The surface we are looking at is built from helices, with a patch of hydrophobic side chains bordered by charged ones. It belongs to a hemerythrin-like domain-containing protein from Sphingobium, and a 66-residue helical minibinder lies across it.

Here is the target: MKYDLARDHDDLRVTMREFAQLLQRSNVEDMPEIARRRIVFSQLFREHMGREDAVVRGAGPALMTPEATKAVREHGRAMVALFLRYSDHIKCWTPAQIVNDWQGYRDAVLALQDALYERMEWEEAHLHPFFATMPRKAA

And here is the starting binder: SDEDEEELYQKIAQEFVKGVVMGDKKEIRKARKGIKKLSEKSRDKVIDIIYELMEKFNISYFSFLA

In silico complex, binder last:
Amino acid sequence: MKYDLARDHDDLRVTMREFAQLLQRSNVEDMPEIARRRIVFSQLFREHMGREDAVVRGAGPALMTPEATKAVREHGRAMVALFLRYSDHIKCWTPAQIVNDWQGYRDAVLALQDALYERMEWEEAHLHPFFATMPRKAA
Amino acid sequence: SDEDEEELYQKIAQEFVKGVVMGDKKEIRKARKGIKKLSEKSRDKVIDIIYELMEKFNISYFSFLA
């Protein structure tokens, strides 16, 4: 099956926008729905990172020009940083912490989403073009 | 000193990567806490070392997210 990293990004953006809208119109009483959406997003995010990693690691020497190699290295460093930030966000914002500081949680979510949007834009502009025609099986 | 700081960064990065490879969630958590305490500049250096180790040993970022 041919893989489409751009579709992953579209799915992530839709999910992120819907979550931000939920947080804007809701309060802490919506915690069960918030918890469900956190789980869904974590699954989508993890699946996308895995597919992207597999595409990059599956590239042959012919695709690894100096330009592609540089983009892959920058991507890898950014993904380590993003993983650590995401993990810290999840650990910091337990259900009890969200109840205790609702506005702080909303602000943290929006800040994390800004970083994720920026990362996806960078990938679309600087990483994916090197691998856009590469066949890929589903994970 | 700068040498002592570099040894600290190497140690933190190596503990993190070792934790990932071994599936040792306790070691991963310990290393994350150490990284969180660092200044932004020091944290960037540790991240560089983590990436270099993961590339050197062909380690997937997701091996411990299961």

All the structures and outcomes I describe come from computational prediction and assessment of the interface, and none is measured. Each mutant is built on the baseline, the best design so far, and compared with it. Substitutions are always in the binder, and the residues they contact are the target's.

We begin with I47R+Y51H, which is predicted to bind far more weakly. In the baseline, the binder's third helix rests I47 on the target's V80, A81 and L84, and Y51 on R73, G76 and R77. The mutant has no reliable docked structure, so its contacts are unknown. Putting a charge against a hydrophobic patch is a plausible cause, though the smaller ring at 51 may matter too.

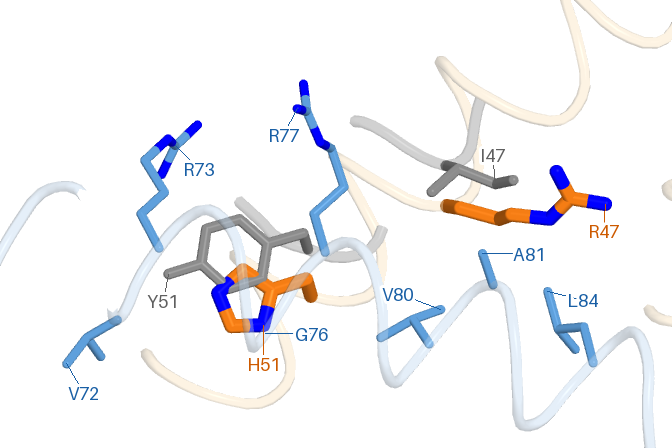
I47R+Y51H is shown near the target's R73, R77, V80 and L84, with old side chains gray, new ones orange and target residues blue. Dashes in these pictures mark polar contacts in a single prediction; the text goes by what most predictions agree on, which may be fewer bonds.

F16Y+R32A is computed to be strongly unfavorable. Beforehand, the binder's F16 lies against F83 and L84, and its R32 against S87. One substitution adds a hydroxyl and the other removes most of a long side chain, but the prediction cannot place this mutant confidently, and we cannot apportion the blame.

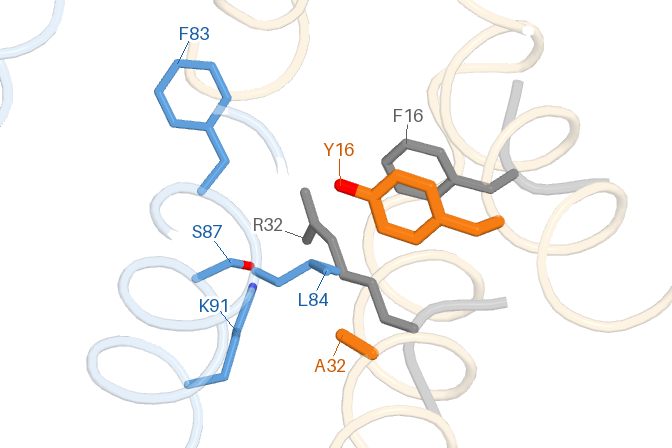
F16Y+R32A is shown with the target's F83, L84, S87 and K91.

With I47L+I50S, the prediction is weaker binding, again with an uncertain placement. Both isoleucines originally touch the target's V80. Leucine branches differently and serine is small and polar, so the pair may cover that valine poorly. The starting design remains our baseline.

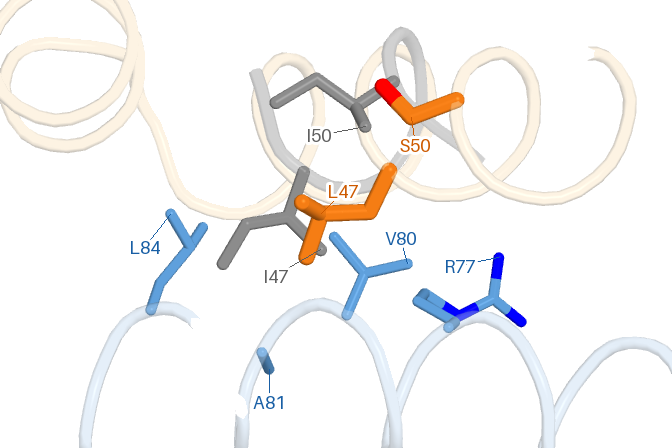
I47L+I50S is shown with the target's V80, A81 and L84.

F62E, in the binder's fourth helix, is predicted to bind more tightly. The phenylalanine leans on the target's M49, whereas the glutamate lies against R46 and G50. Elsewhere, the binder's D48 gains packing against R77. An acid beside an arginine is a reasonable match, although no salt bridge to R46 appears in this model. We carry F62E forward.

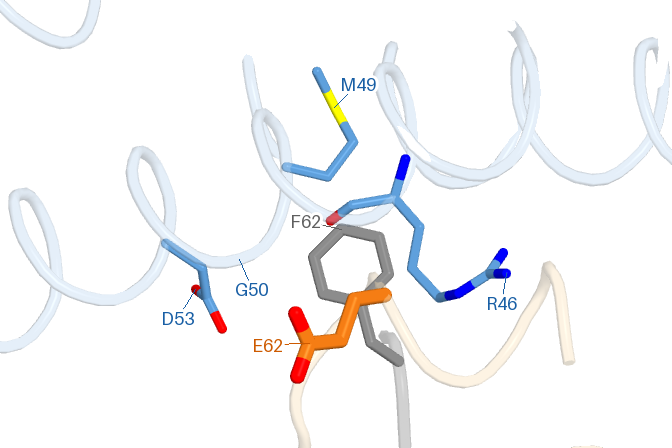
F62E is shown with the target's R46, M49, G50 and D53.

Next is F16Y+L65W, and it is computed to be favorable. Position 16 touches L84 with either ring. At 65, tryptophan keeps leucine's contacts with F45, R46, F83 and Y86 and adds M49, suggesting that the larger side chain fills this largely hydrophobic site better.

The binder's E62 now forms a salt bridge with R46, its Y51 reaches V80, and its E55 replaces E52 as the partner of R73, while I35 slips off L84. Both substitutions join the baseline. Since F16Y is accommodated here, its earlier setback may owe more to R32A.

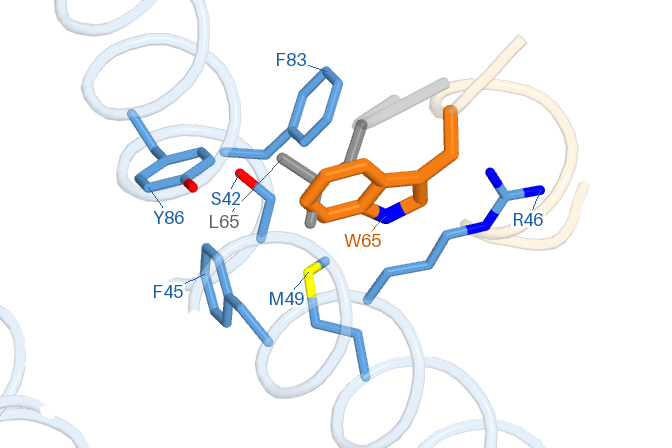
L65W is shown with the target's F45, R46, M49, F83 and Y86.

For R32K+S60F, we get a prediction of weaker binding. Lysine retains arginine's hydrogen bond to S87 and is no longer close to the like charge of K91. The loop serine only grazes D53 and R57, while phenylalanine settles against R57. Those changes look harmless, so the contacts do not explain the result.

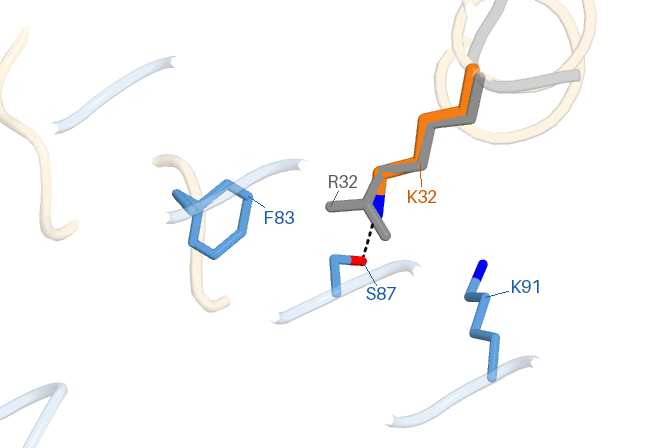
R32K is shown with the target's F83, S87 and K91.

Y61F+F64L is predicted to bind much more tightly. Losing the hydroxyl at 61 removes a hydrogen bond to the backbone of G76, but phenylalanine packs against that glycine and stays on M49, D53, M79 and V80. Backbone hydrogen bonds appear from F61 to D53 and from the binder's N58 to R57. Leucine at 64 touches F83, as phenylalanine did.

My inference is that the fourth helix and the loop before it seat better, though neither substitution can take sole credit. This mutant becomes the baseline.

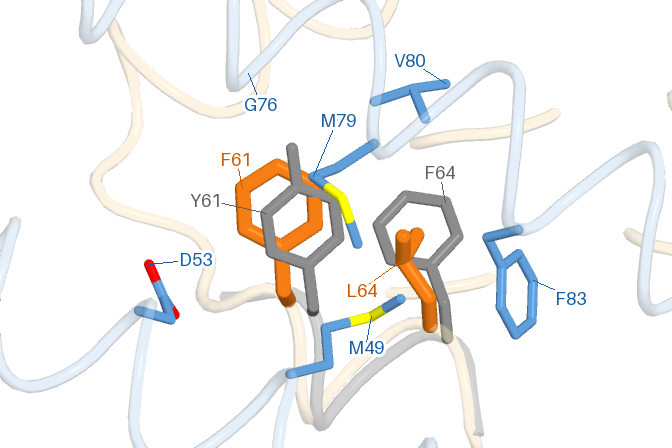
Y61F+F64L is shown with the target's M49, D53, G76, M79, V80 and F83.

Y51W+W65F is computed to be unfavorable. Tryptophan at 51 holds on to G76, R77 and V80 but gives up R73, and phenylalanine at 65 no longer reaches Y86. The binder's N58 also loses its backbone hydrogen bond to R57. Swapping one aromatic for another seems to leave part of each site uncovered.

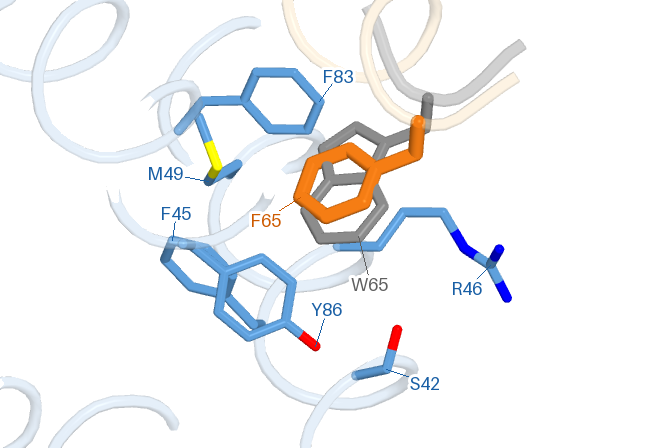
W65F is shown with the target's F45, R46, M49, F83 and Y86.

Now take Y16L+I59L, for which much weaker binding is predicted. Leucine at 16 scarcely reaches L84, where tyrosine packs. Position 59 goes from brushing R57 to making a backbone hydrogen bond with it, and the binder's I35 and L64 pick up L84 and V80. However, the salt bridges from its R32 to D88 and E55 to R73 disappear, as does F61's contact with M49. These scattered changes suggest that the whole binder sits differently.

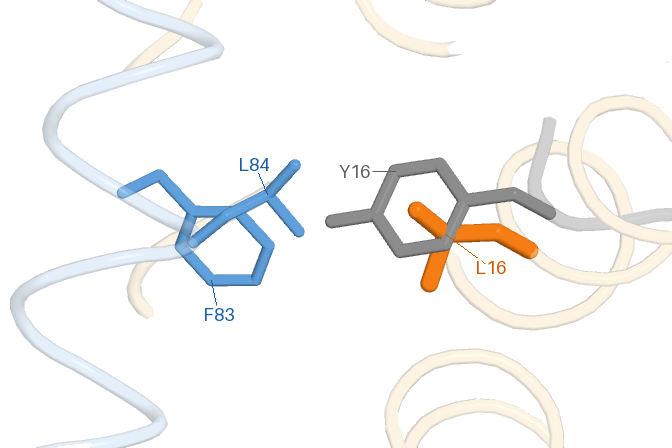
Y16L is shown with the target's F83 and L84.

Y16F+W65F is computed to be highly unfavorable. Position 16 still touches L84, while position 65 again loses Y86. The binder's R32 and I35 gain packing on S87 and L84, but F61 leaves V80 and N58 loses its backbone bond to R57. Both mutants containing W65F fare worse, which points toward tryptophan at 65 without isolating its effect.

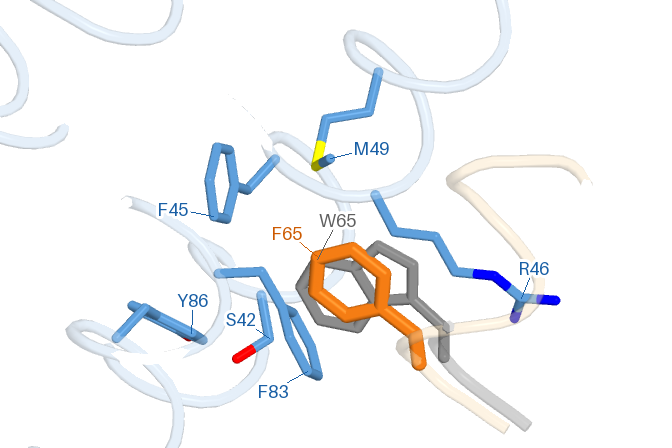
W65F is shown with the target's S42, F45, R46, M49, F83 and Y86.

I47V+F61M is predicted to bind about as tightly as the baseline. Valine keeps V80 and A81 but falls short of L84. Methionine reproduces the phenylalanine's contacts, including the backbone hydrogen bond to D53, so a flexible hydrophobic chain can apparently stand in for the ring. With no clear gain, we keep I47 and F61.

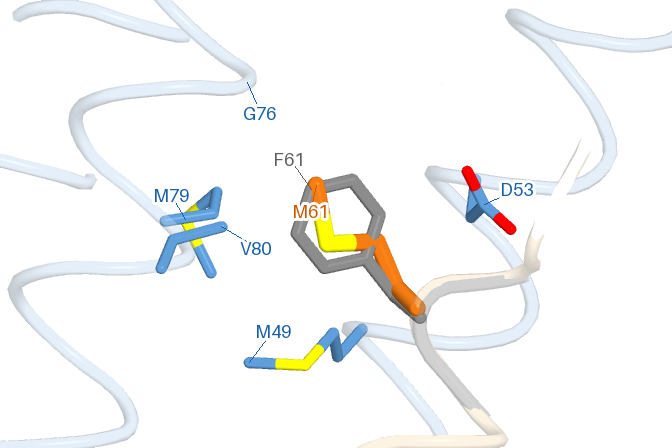
F61M is shown with the target's M49, D53, G76, M79 and V80.

The computed effect of I47L+E52D is unfavorable. Aspartate at 52 forms a salt bridge with R73, which glutamate hardly touches, but leucine at 47 loses V80 and L84 and retains only A81. Isoleucine and valine both branch next to the backbone and both reach V80, so that shape may be what this site prefers.

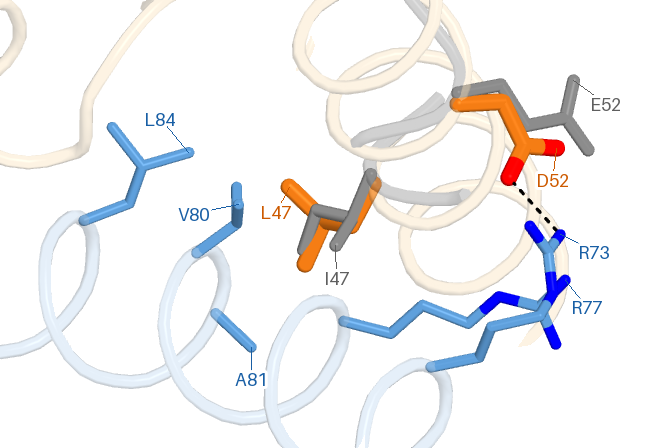
I47L+E52D is shown with the target's R73, V80, A81 and L84.

K36I+I50L is predicted to bind far more weakly. Lysine at 36 is barely in contact with D88, while isoleucine presses a nonpolar group against that acid, and the binder's R32 loses its salt bridge there. Leucine at 50 pulls away from V80. The binder's R32 and M54 gain packing on F83 and V80, but Y16 leaves L84 and N58 loses its backbone bond to R57. Crowding the acid and loosening the hydrophobic contacts could both contribute.

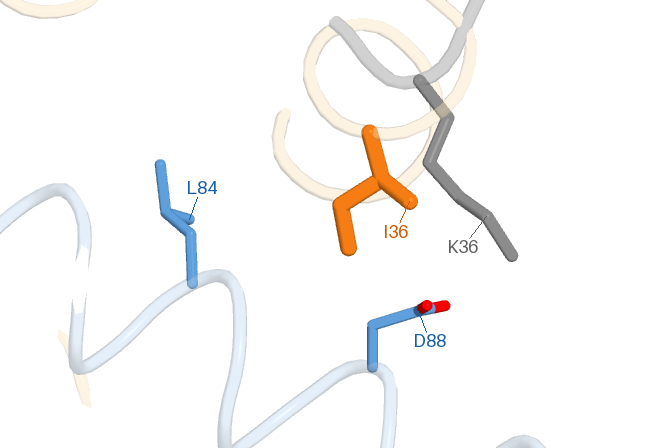
K36I is shown with the target's L84 and D88.

F61Q+E62L also carries a prediction, and it is for much weaker binding. Glutamine stays on M49 and D53 and hydrogen-bonds to the backbone of G76, but abandons M79, V80 and the backbone bond to D53. Leucine at 62 lies against R46 and G50, yet cannot form glutamate's salt bridge.

Nearby, the binder's E55 switches from R73 to R57 and S60 bonds to D53, while Y51 leaves V80 and N58 loses its backbone bond. The pair appears to put polar and nonpolar groups each where the other is better suited.

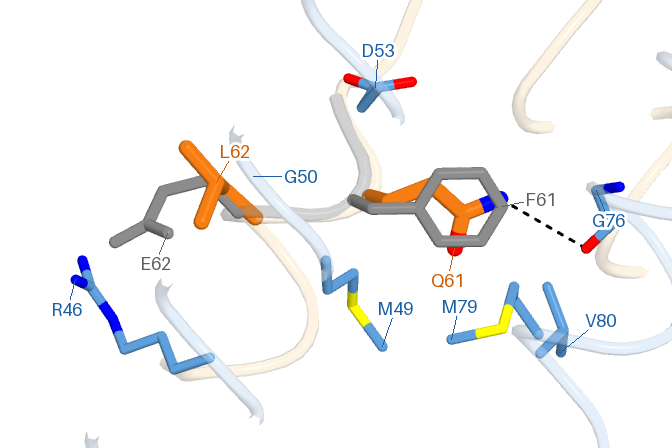
F61Q+E62L is shown with the target's R46, M49, D53, M79 and V80.

R29K is computed to be essentially neutral. Arginine only brushes the target's K91, and lysine makes no lasting contact, as we might expect of a peripheral position. The baseline keeps R29.

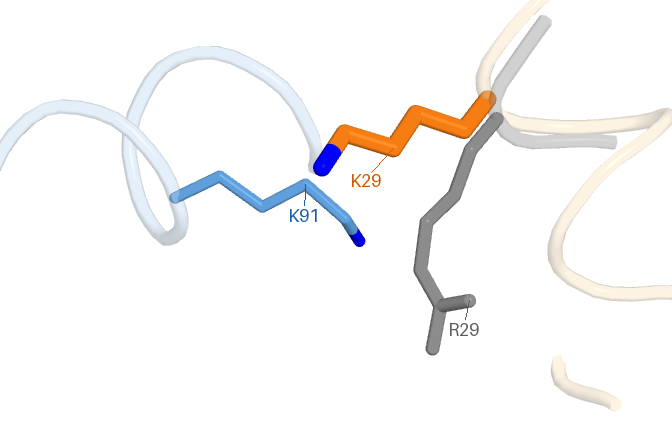
R29K is shown with the target's K91.

For R43M+M54Q, predicted binding is far weaker. Methionine at 43 loses arginine's salt bridge to D88 and finds no stable partner. Position 54 remains marginal, grazing V80 before and both R57 and V80 afterward. The binder's W65 gains S42, but R32 loses its bonds to S87 and D88, and E55 its bridge to R73. Leaving D88 without either arginine is a likely cost.

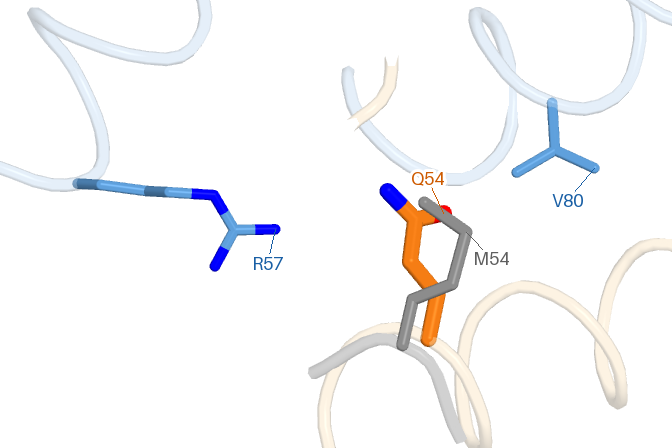
M54Q is shown with the target's R57 and V80.

F61E+L64F is computed to be very unfavorable. Glutamate touches M79 and F83 but lets go of M49, D53, G76 and V80, while position 64 stays on F83. The binder's W65 gains hydrogen bonds to S42 and I35 reaches L84, but three interactions vanish: Y51 with V80, the N58 backbone with R57, and E62 with R46. A negative charge probably sits badly in a hydrophobic site beside D53, though the return of phenylalanine at 64 may contribute.

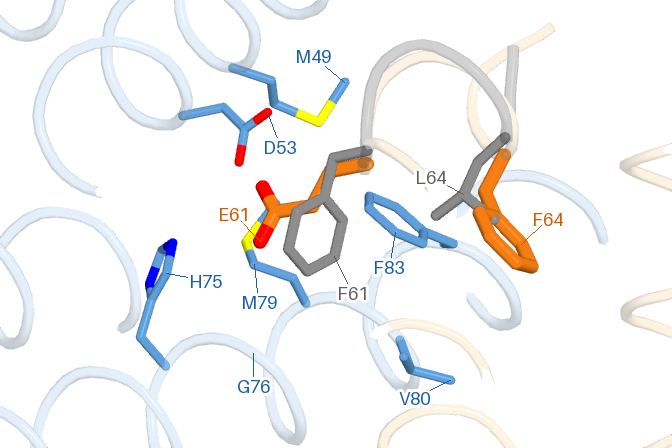
F61E+L64F is shown with the target's M49, D53, M79, V80 and F83.

D48E leaves predicted binding about the same. Aspartate both packs against R77 and forms a salt bridge with it, whereas the longer glutamate keeps only the packing. That bridge may therefore contribute little, and we retain D48.

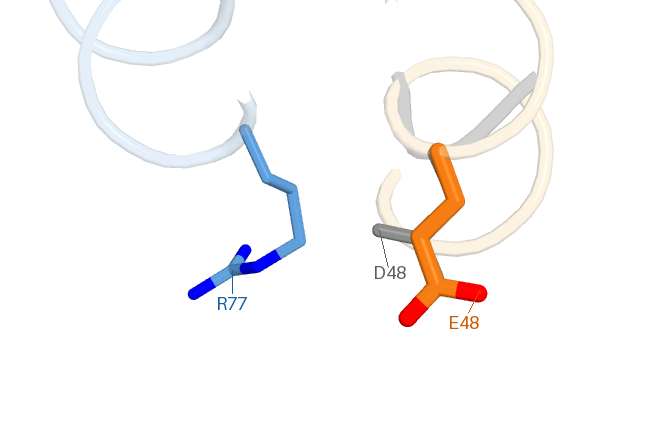
D48E is shown with the target's R77.

The best design overall is thus F16Y+Y61F+F62E+F64L+L65W. It has a confidently modelled interface and is predicted to bind much more tightly than the starting design.

Here is its sequence: SDEDEEELYQKIAQEYVKGVVMGDKKEIRKARKGIKKLSEKSRDKVIDIIYELMEKFNISFESLWA

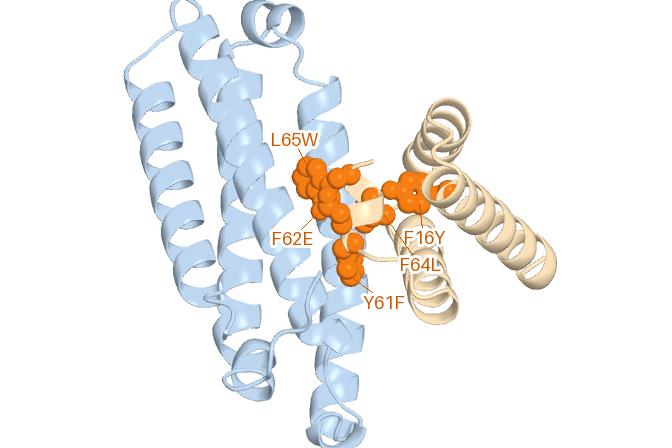
The final complex has the target in pale blue, the binder in pale orange, and side chains that differ from the start as orange spheres.

So what does this target want? The predictions favor a hydrophobic core, with the binder's fourth helix supplying phenylalanine or perhaps methionine at 61 against M49, M79 and V80, leucine at 64 against F83, and tryptophan at 65 reaching from F45 to Y86. From the third helix, they favor isoleucines at 47 and 50 over V80, with valine apparently tolerated at 47, and tyrosine at 51 along R73 to V80. Tyrosine at 16 covers L84.

Around that core, they favor complementary charges: the binder's E62 at R46, its E55 at R73, and its R32 and R43 at D88, along with hydrogen bonds from N58 to R57. Positions 29 and 48 accept conservative swaps. The predictions argue against glutamine or glutamate at 61, arginine or leucine at 47, replacing the isoleucine at 50, smaller side chains at 16 or 65, and nonpolar replacements facing D88. Most of these preferences come from paired substitutions, so they are best read as leads to test individually.